Engineer: The target is a glutathione S-transferase family protein from Alphaproteobacteria: MNPSNKTVTSMLRVYGRASSINVRKVLWTCDELCIAFEREDWGAGFRSTREAEFLALNPKALIPVVIDGNTVLTESNAICRFIASKHGSELLPADPARRAEVEAWMDWMISDLNMAWRYAVQALVRKRPGYDNPVEVQKSVDEWNGLMRDLDAQLAIRPDYLCDAFTLADVPVGLAIHRWLNTPIARIDLPNVMRYYNLLQTRPAFARYANDAFN

The starting design is a 64-residue minibinder: MSERTRREIRAEVEWLAPVGARLTAWIMRGEREGEISREEAERLMRALLSNLIEELEKLRELAQ

A model of the two together, with the target as the first chain:
Amino acid sequence: MNPSNKTVTSMLRVYGRASSINVRKVLWTCDELCIAFEREDWGAGFRSTREAEFLALNPKALIPVVIDGNTVLTESNAICRFIASKHGSELLPADPARRAEVEAWMDWMISDLNMAWRYAVQALVRKRPGYDNPVEVQKSVDEWNGLMRDLDAQLAIRPDYLCDAFTLADVPVGLAIHRWLNTPIARIDLPNVMRYYNLLQTRPAFARYANDAFN
Amino acid sequence: MSERTRREIRAEVEWLAPVGARLTAWIMRGEREGEISREEAERLMRALLSNLIEELEKLRELAQ
């Protein structure tokens, strides 16, 4: 047997620019678990995810991509769950009912929030060609604010974190609130969202990754 | 302890100390300026202390 734990055991490698909300999910999760990583800049403003080297790792050309030894991982929520599970962390509880609650929040972020903000973020932050219809921008903003109001109502009965303790539920949702606060849109006043966001800011790892605008 | 682990601990401690100071100042300013109540400021301060302790415990575990 090769005693090459040194040669096979490698630092987690993260491919993706640090300004990406999806990359920051992974970086925040690593910091919460005190897991070292090396990150390479890929995506808008850096190396193209259409380069052959990147496509060999992820043919969808999307960031993040994570490499852990021989395992190549895509999809930021799945990557976060892999990391938490591999390290036996209660960020992803083992109990099925508690795990389902955490995963439901993670899914809600990508299924509901991401869909709602998509047009507004593409138009107002990324300034992508073809995203210049003000009716579609306003529709996106209205849907986004509606979902944020729903979150505020849920937080009214949750004094601290989404699932009793700090979990992976808080990672995509916390970064989503930061995006909402830093996108140039008209916002409604949501005191429970702000109370929750302020609590998250007391976590050094969140403060590290929620200190500037995403793009 | 490996060289990599020593570098990780150093980097994290060097970052954590000023973060604690900045977050403390942020909470105290919010209370002083009336942006948060005294009760909320105390809640955030307790959370900050707990979170800083948790970070230090992770570093201690890493050093073992």
């Amino acid at each position: 047997m090769n005693p090459s734990n040194k040669t096979v055991t490698s630092m987690l490698r993260v491919y993706g620019r640090a300004s990406s909300i999806n990359v920051r999910k992974v970086l925040w999760t690593c910091d919460e678990l005190c897991i070292a990583f090396e990150r390479e800049d890929w995506g808008a403003g850096f190396r193209s995810t259409r380069e052959a080297e990147f496509l060999a790792l992820n043919p969808k050309a999307l960031i993040p991509v994570v490499i852990d030894g021989n395992t190549v991982l895509t999809e930021s929520n799945a990557i976060c769950r892999f990391i938490a599970s591999k390290h036996g962390s209660e960020l992803l509880p083992a109990d099925p009912a508690r795990r389902a609650e955490v995963e439901a929040w993670m899914d809600w972020m990508i299924s509901d929030l991401n869909m709602a903000w998509r047009y507004a973020v593409q138009a107002l932050v990324r300034k992508r060609p073809g995203y210049d219809n003000p009716v579609e921008v306003q529709k996106s903003v209205d849907e986004w604010n509606g979902l944020m109001r729903d979150l505020d109502a849920q937080l009214a009965i949750r004094p601290d974190y989404l699932c009793d303790a700090f979990t992976l539920a808080d990672v995509p949702v916390g970064l989503a609130i930061h995006r909402w606060l830093n996108t140039p849109i008209a916002r409604i006043d949501l005191p429970n969202v702000m109370r929750y966001y302020n609590l998250l800011q007391t976590r050094p790892a969140f403060a590290r990754y929620a200190n500037d605008a995403f793009n | 302890m490996s060289e990599r682990t020593r570098r990780e601990i150093r980097a994290e401690v060097e970052w954590l100390a000023p973060v604690g100071a900045r977050l403390t100042a942020w909470i105290m300013r919010g209370e002083r300026e009336g942006e948060i109540s005294r009760e909320e400021a105390e809640r955030l301060m307790r959370a900050l202390l707990s979170n800083l302790i948790e970070e230090l415990e992770k570093l201690r575990e890493l050093a073992q």

Where does it sit?

Analyst: Its two helices cover target residues N198 to R208 and reach toward E32, C34 and D160. Binder W15, L16 and V19 gather around target P204, while binder L23, L44, A47, L48 and N51 surround target T202. All structures and binding outcomes here are computed, not measured in an assay.

Engineer: What do the binder changes E12N and W15Y do?

Analyst: Predicted binding is stronger, and this mutant becomes the current lead. On helix 1, position 12 gives up its salt bridge to target R208. Y15 lies against target P204 and R208, as tryptophan did, and adds hydrogen bonds to their backbones, which may outweigh that loss.

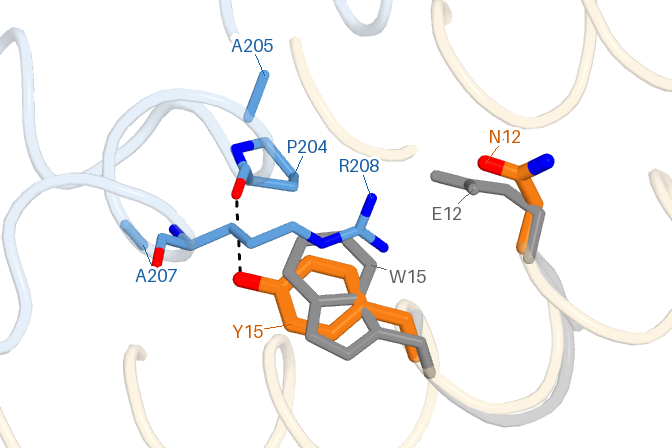
W15Y and E12N near target P204 and R208, with old side chains gray, new ones orange and target residues blue. In every panel, a dashed line is a polar contact in that particular model; the description keeps to bonds found in a majority of the models.

Engineer: What about E8F with V19F?

Analyst: Computed binding drops sharply, and no reliable pose emerges. In the current lead, E8 grazes target C34 and A36, and V19 grazes target P204 and A207. Either new ring might crowd helix 1 against the target.

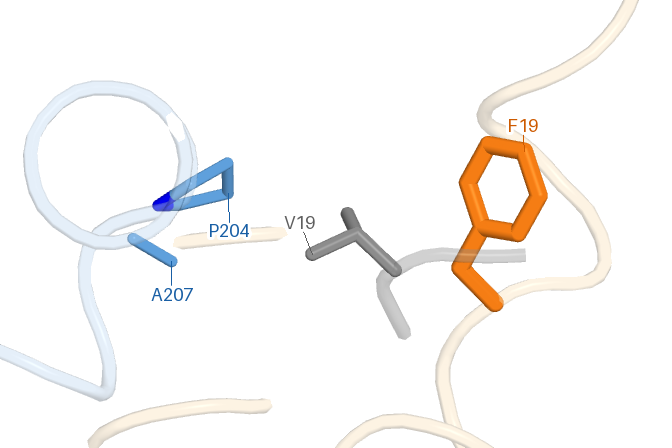
V19F overlaid on the earlier pose, beside target P204 and A207.

Engineer: And L23F with E40D?

Analyst: Predicted binding is far weaker, with no dependable placement. Binder L23 only brushes target Q201, T202 and A207, as binder E40 does target R195. Such light contacts don't explain the loss.

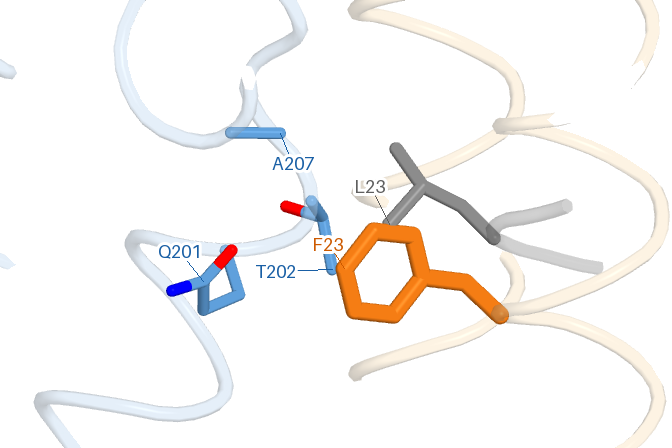
L23F beside target Q201, T202 and A207.

Engineer: How do Y15W and R43S fare?

Analyst: Computed binding goes down steeply, and the pose is uncertain. Tryptophan lacks tyrosine's hydroxyl. On helix 2, serine is probably too short to replace R43's salt bridge to target D160 and hydrogen bond to the target P159 backbone.

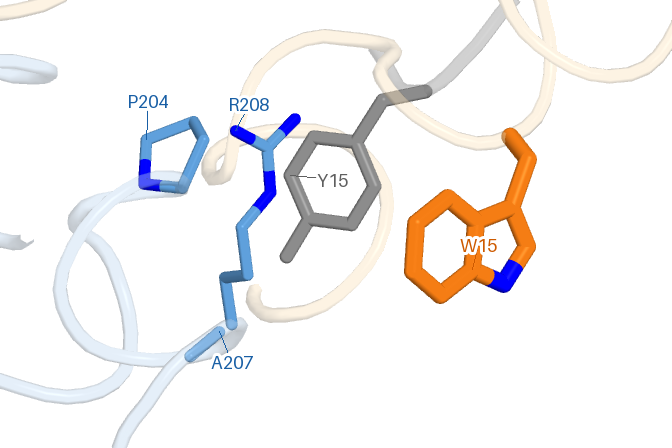
Y15W overlaid on the earlier pose, near target P204 and R208.

Engineer: What happens with E8K and L16F?

Analyst: They make predicted binding much weaker, leaving no trustworthy pose. One reverses a charge near target C34 and A36; the other enlarges a side chain resting on target P204. Either could be responsible.

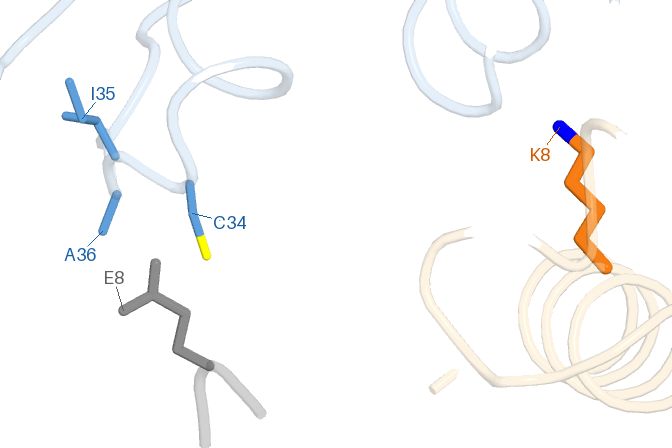
E8K overlaid on the earlier pose, near target C34, I35 and A36.

Engineer: And L44P with L62N?

Analyst: Computed binding falls a long way, and the binder shifts. Position 44 trades target T202 for R195, position 62 loses its faint touch on target C34, and binder Y15 loses its hydrogen bonds. Proline, lacking a backbone NH, plausibly distorts helix 2.

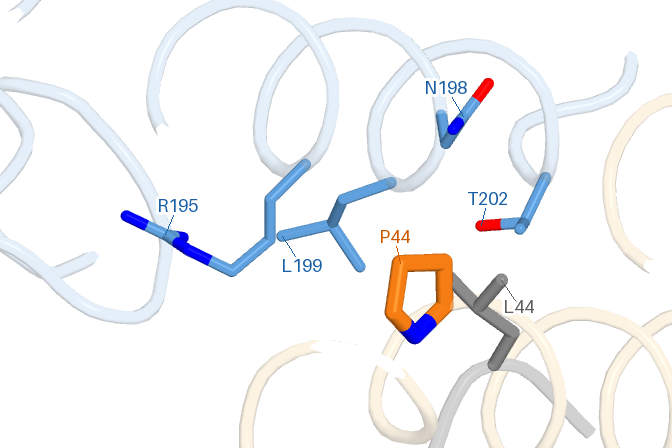
L44P among target R195, N198, L199 and T202.

Engineer: What about L23V with N51T?

Analyst: Predicted binding is much weaker, and the placement is unresolved. In the current lead, N51 on helix 2 hydrogen-bonds to target T202 and R203. Threonine may not reach them, and both new residues are beta-branched, which helices tend to disfavor.

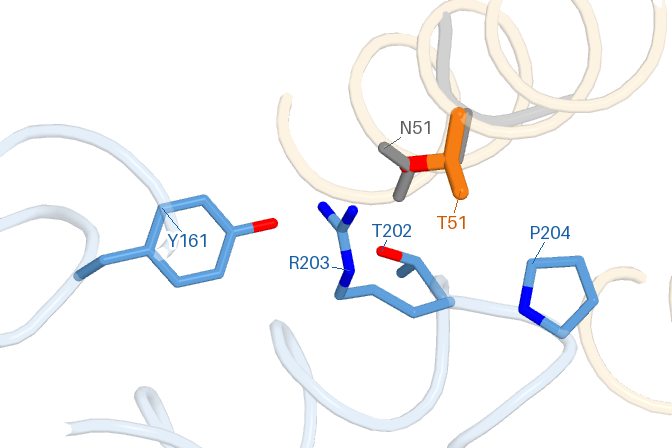
N51T near target Y161, T202 and R203.

Engineer: Suppose E8F comes with N51D.

Analyst: Down goes computed binding, by a wide margin and without a credible pose. Aspartate keeps asparagine's shape but adds charge and cannot donate a side-chain hydrogen bond to the target T202 backbone. That is a plausible cause, though not isolated.

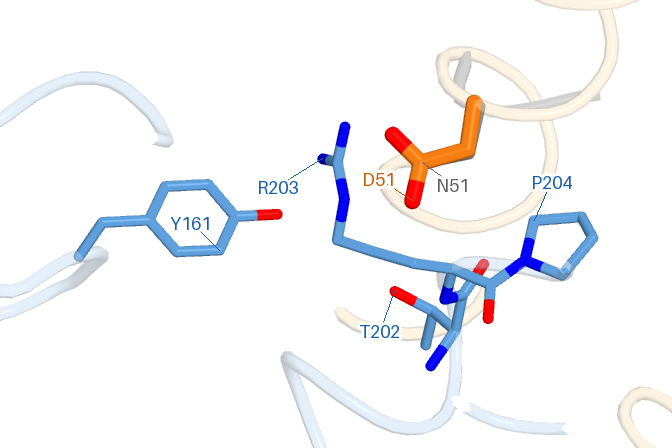
N51D overlaid on the earlier pose, near target T202 and R203.

Engineer: And E8F with E54S?

Analyst: Computed binding goes up, and both changes join the current lead. Where glutamate only grazed, F8 nestles against target V8, C34, I35 and A36, a nonpolar patch suited to a ring. Binder L59 also meets target C34, while position 54 loses a marginal contact with target R203. This suggests that V19F and N51D drove the earlier losses involving E8F.

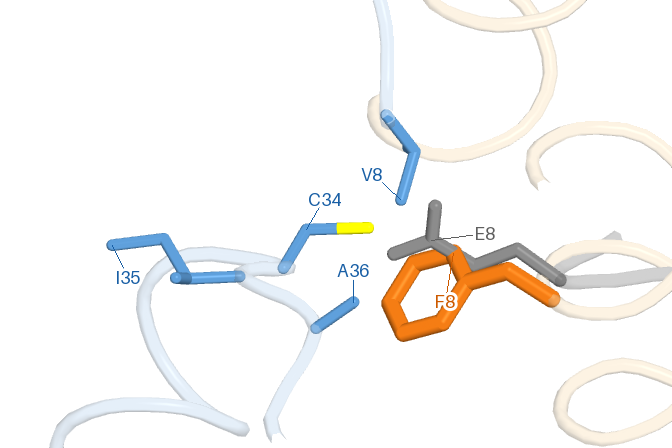
E8F beside target V8, C34, I35 and A36.

Engineer: How about W26H with A47Y?

Analyst: This mutant's predicted binding is far weaker, with no settled pose. Histidine offers less surface than W26 lays on target N198 and Q201, and tyrosine may not fit where the small A47 meets target T202.

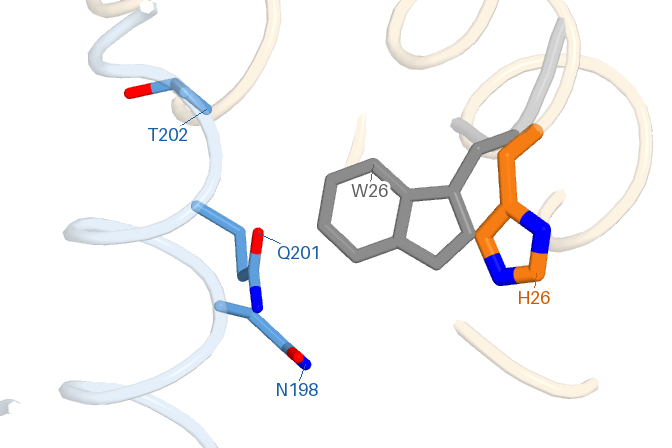
W26H overlaid on the earlier pose, beside target N198 and Q201.

Engineer: What do R22F and R43W do?

Analyst: They send computed binding sharply down and leave the pose in doubt. Binder R22 only skims target A207, so losing R43's charge pairing with target D160 seems the likelier cause.

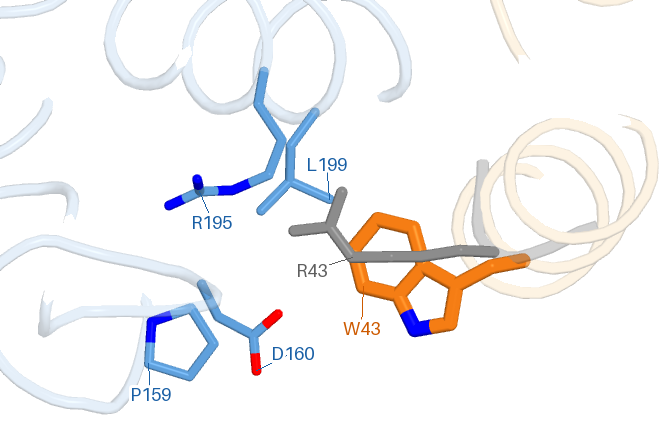
R43W overlaid on the earlier pose, near target P159, D160 and R195.

Engineer: And Y15W with A47Q?

Analyst: Predicted binding is much weaker, and no placement is convincing. Y15's hydrogen bonds to the target backbone are presumably lost, and glutamine, like tyrosine, may be too large beside target T202.

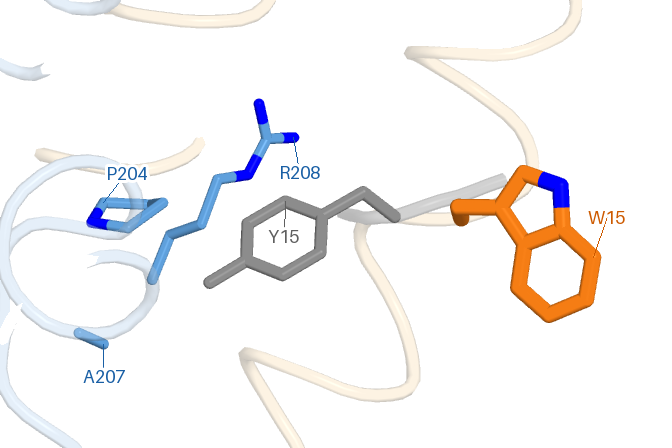
Y15W overlaid on the earlier pose, beside target P204, A207 and R208.

Engineer: What about F8A with K58M?

Analyst: Computed binding goes down heavily. Binder A8 hardly reaches the patch the ring covered. Binder M58 still touches target C34 but loses lysine's hydrogen bond to the target E32 backbone. Binder Y15's hydrogen bonds vanish too, and new contacts, including a salt bridge from binder R7 to target E38, don't compensate.

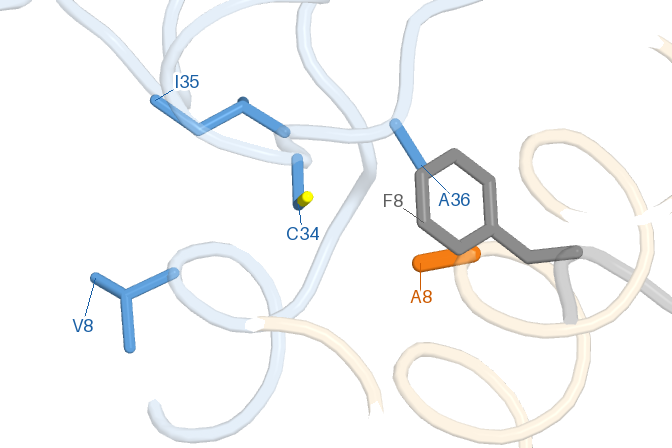
F8A beside target V8, C34, I35 and A36.

Engineer: How do L16F and E61R fare?

Analyst: Far weaker binding is predicted. Binder F16 stays on target P204, and position 61 has no lasting contact either way. Binder V19 gains contact with that proline while Y15 loses its packing there, so the larger ring may displace its neighbor, though this hardly explains so large a drop.

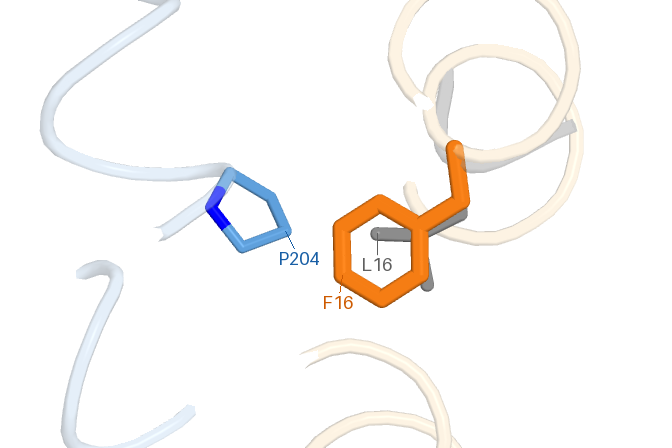
L16F beside target P204.

Engineer: And P18E with E55Q?

Analyst: Predicted binding is stronger, so the current lead takes both. Binder E55 sat near the likewise negative target E32; neutral Q55 removes that repulsion and hydrogen-bonds to its backbone. Binder K58 loses its own bond there but meets target L33, while binder V19 and L23 settle onto target P204 and T202, respectively. Position 18 stays off the target, though replacing proline may steady helix 1. Either change could contribute.

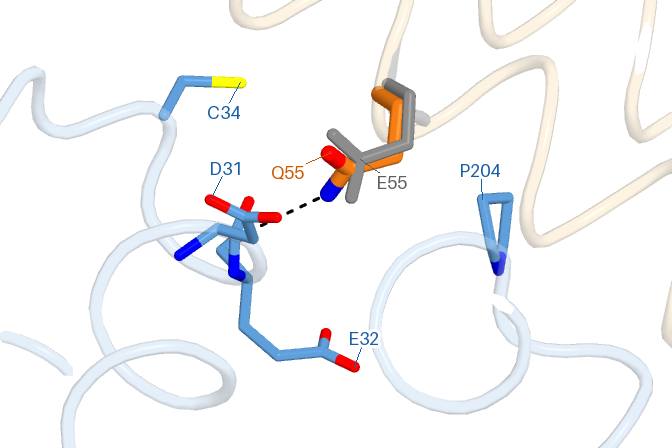
E55Q near target D31, E32 and C34.

Engineer: What happens with R43N and L44Y?

Analyst: Computed binding plunges, and the binder moves. Position 43 loses target P159 and D160, position 44 loses target N198 and T202, and neither finds a stable new partner. Lost charge, added bulk or both may dislodge helix 2.

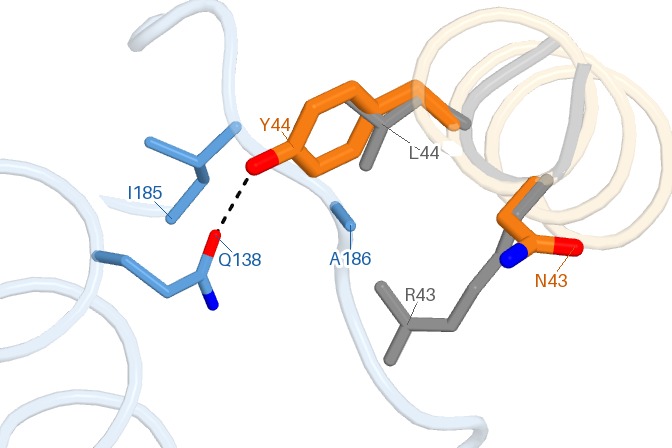
L44Y and R43N, with the old binder overlaid on the new pose, near target Q138, I185 and A186.

Engineer: And L16W with N51D?

Analyst: Predicted binding is far weaker, with no reliable pose. Tryptophan may crowd target P204, and aspartate again removes the amide that bonds to target T202 and R203.

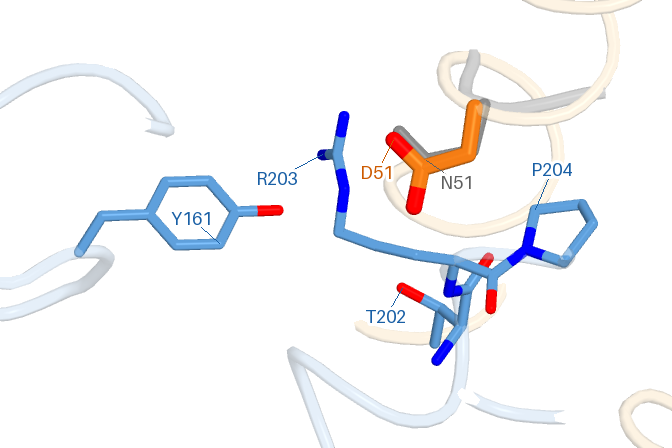
N51D overlaid on the earlier pose, beside target T202, R203 and P204.

Engineer: Which design is best overall?

Analyst: The one carrying E8F, E12N, W15Y, P18E, E54S and E55Q, with much stronger predicted binding than the start and a confidently modelled interface: MSERTRRFIRANVEYLAEVGARLTAWIMRGEREGEISREEAERLMRALLSNLISQLEKLRELAQ

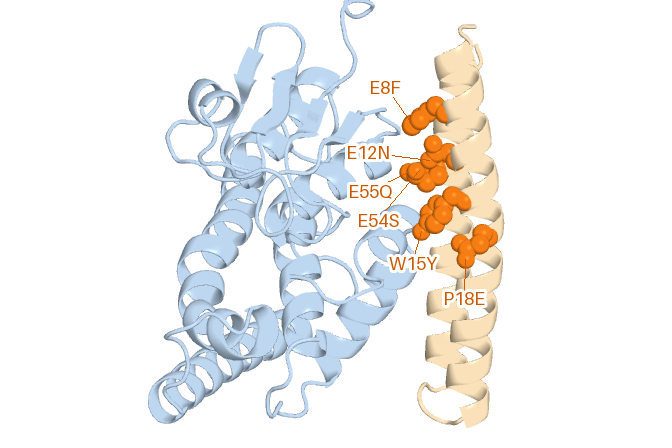
The final complex, with the target pale blue, the binder pale orange and side chains that differ from the start as orange spheres.

Engineer: So what does this target want from a binder?

Analyst: The changes come in pairs, so individual preferences are inferences. On helix 1, the predictions favor an aromatic ring at 8 for target C34 to A36, tyrosine at 15 to bond with the backbone of target P204 and R208, and a broad ring at 26 over target N198 and Q201. Around target T202 and P204, they favor aliphatic side chains at binder 16, 19, 23, 44 and 48, with a small one at 47.

On helix 2, they also favor arginine at 43 for target D160, asparagine at 51 for target T202 and R203, and a neutral amide at 55 beside target E32, with binder K58 and L59 against target C34. They argue against extra bulk in the central patch, proline within helix 2, and negative charge at binder 51 or 55.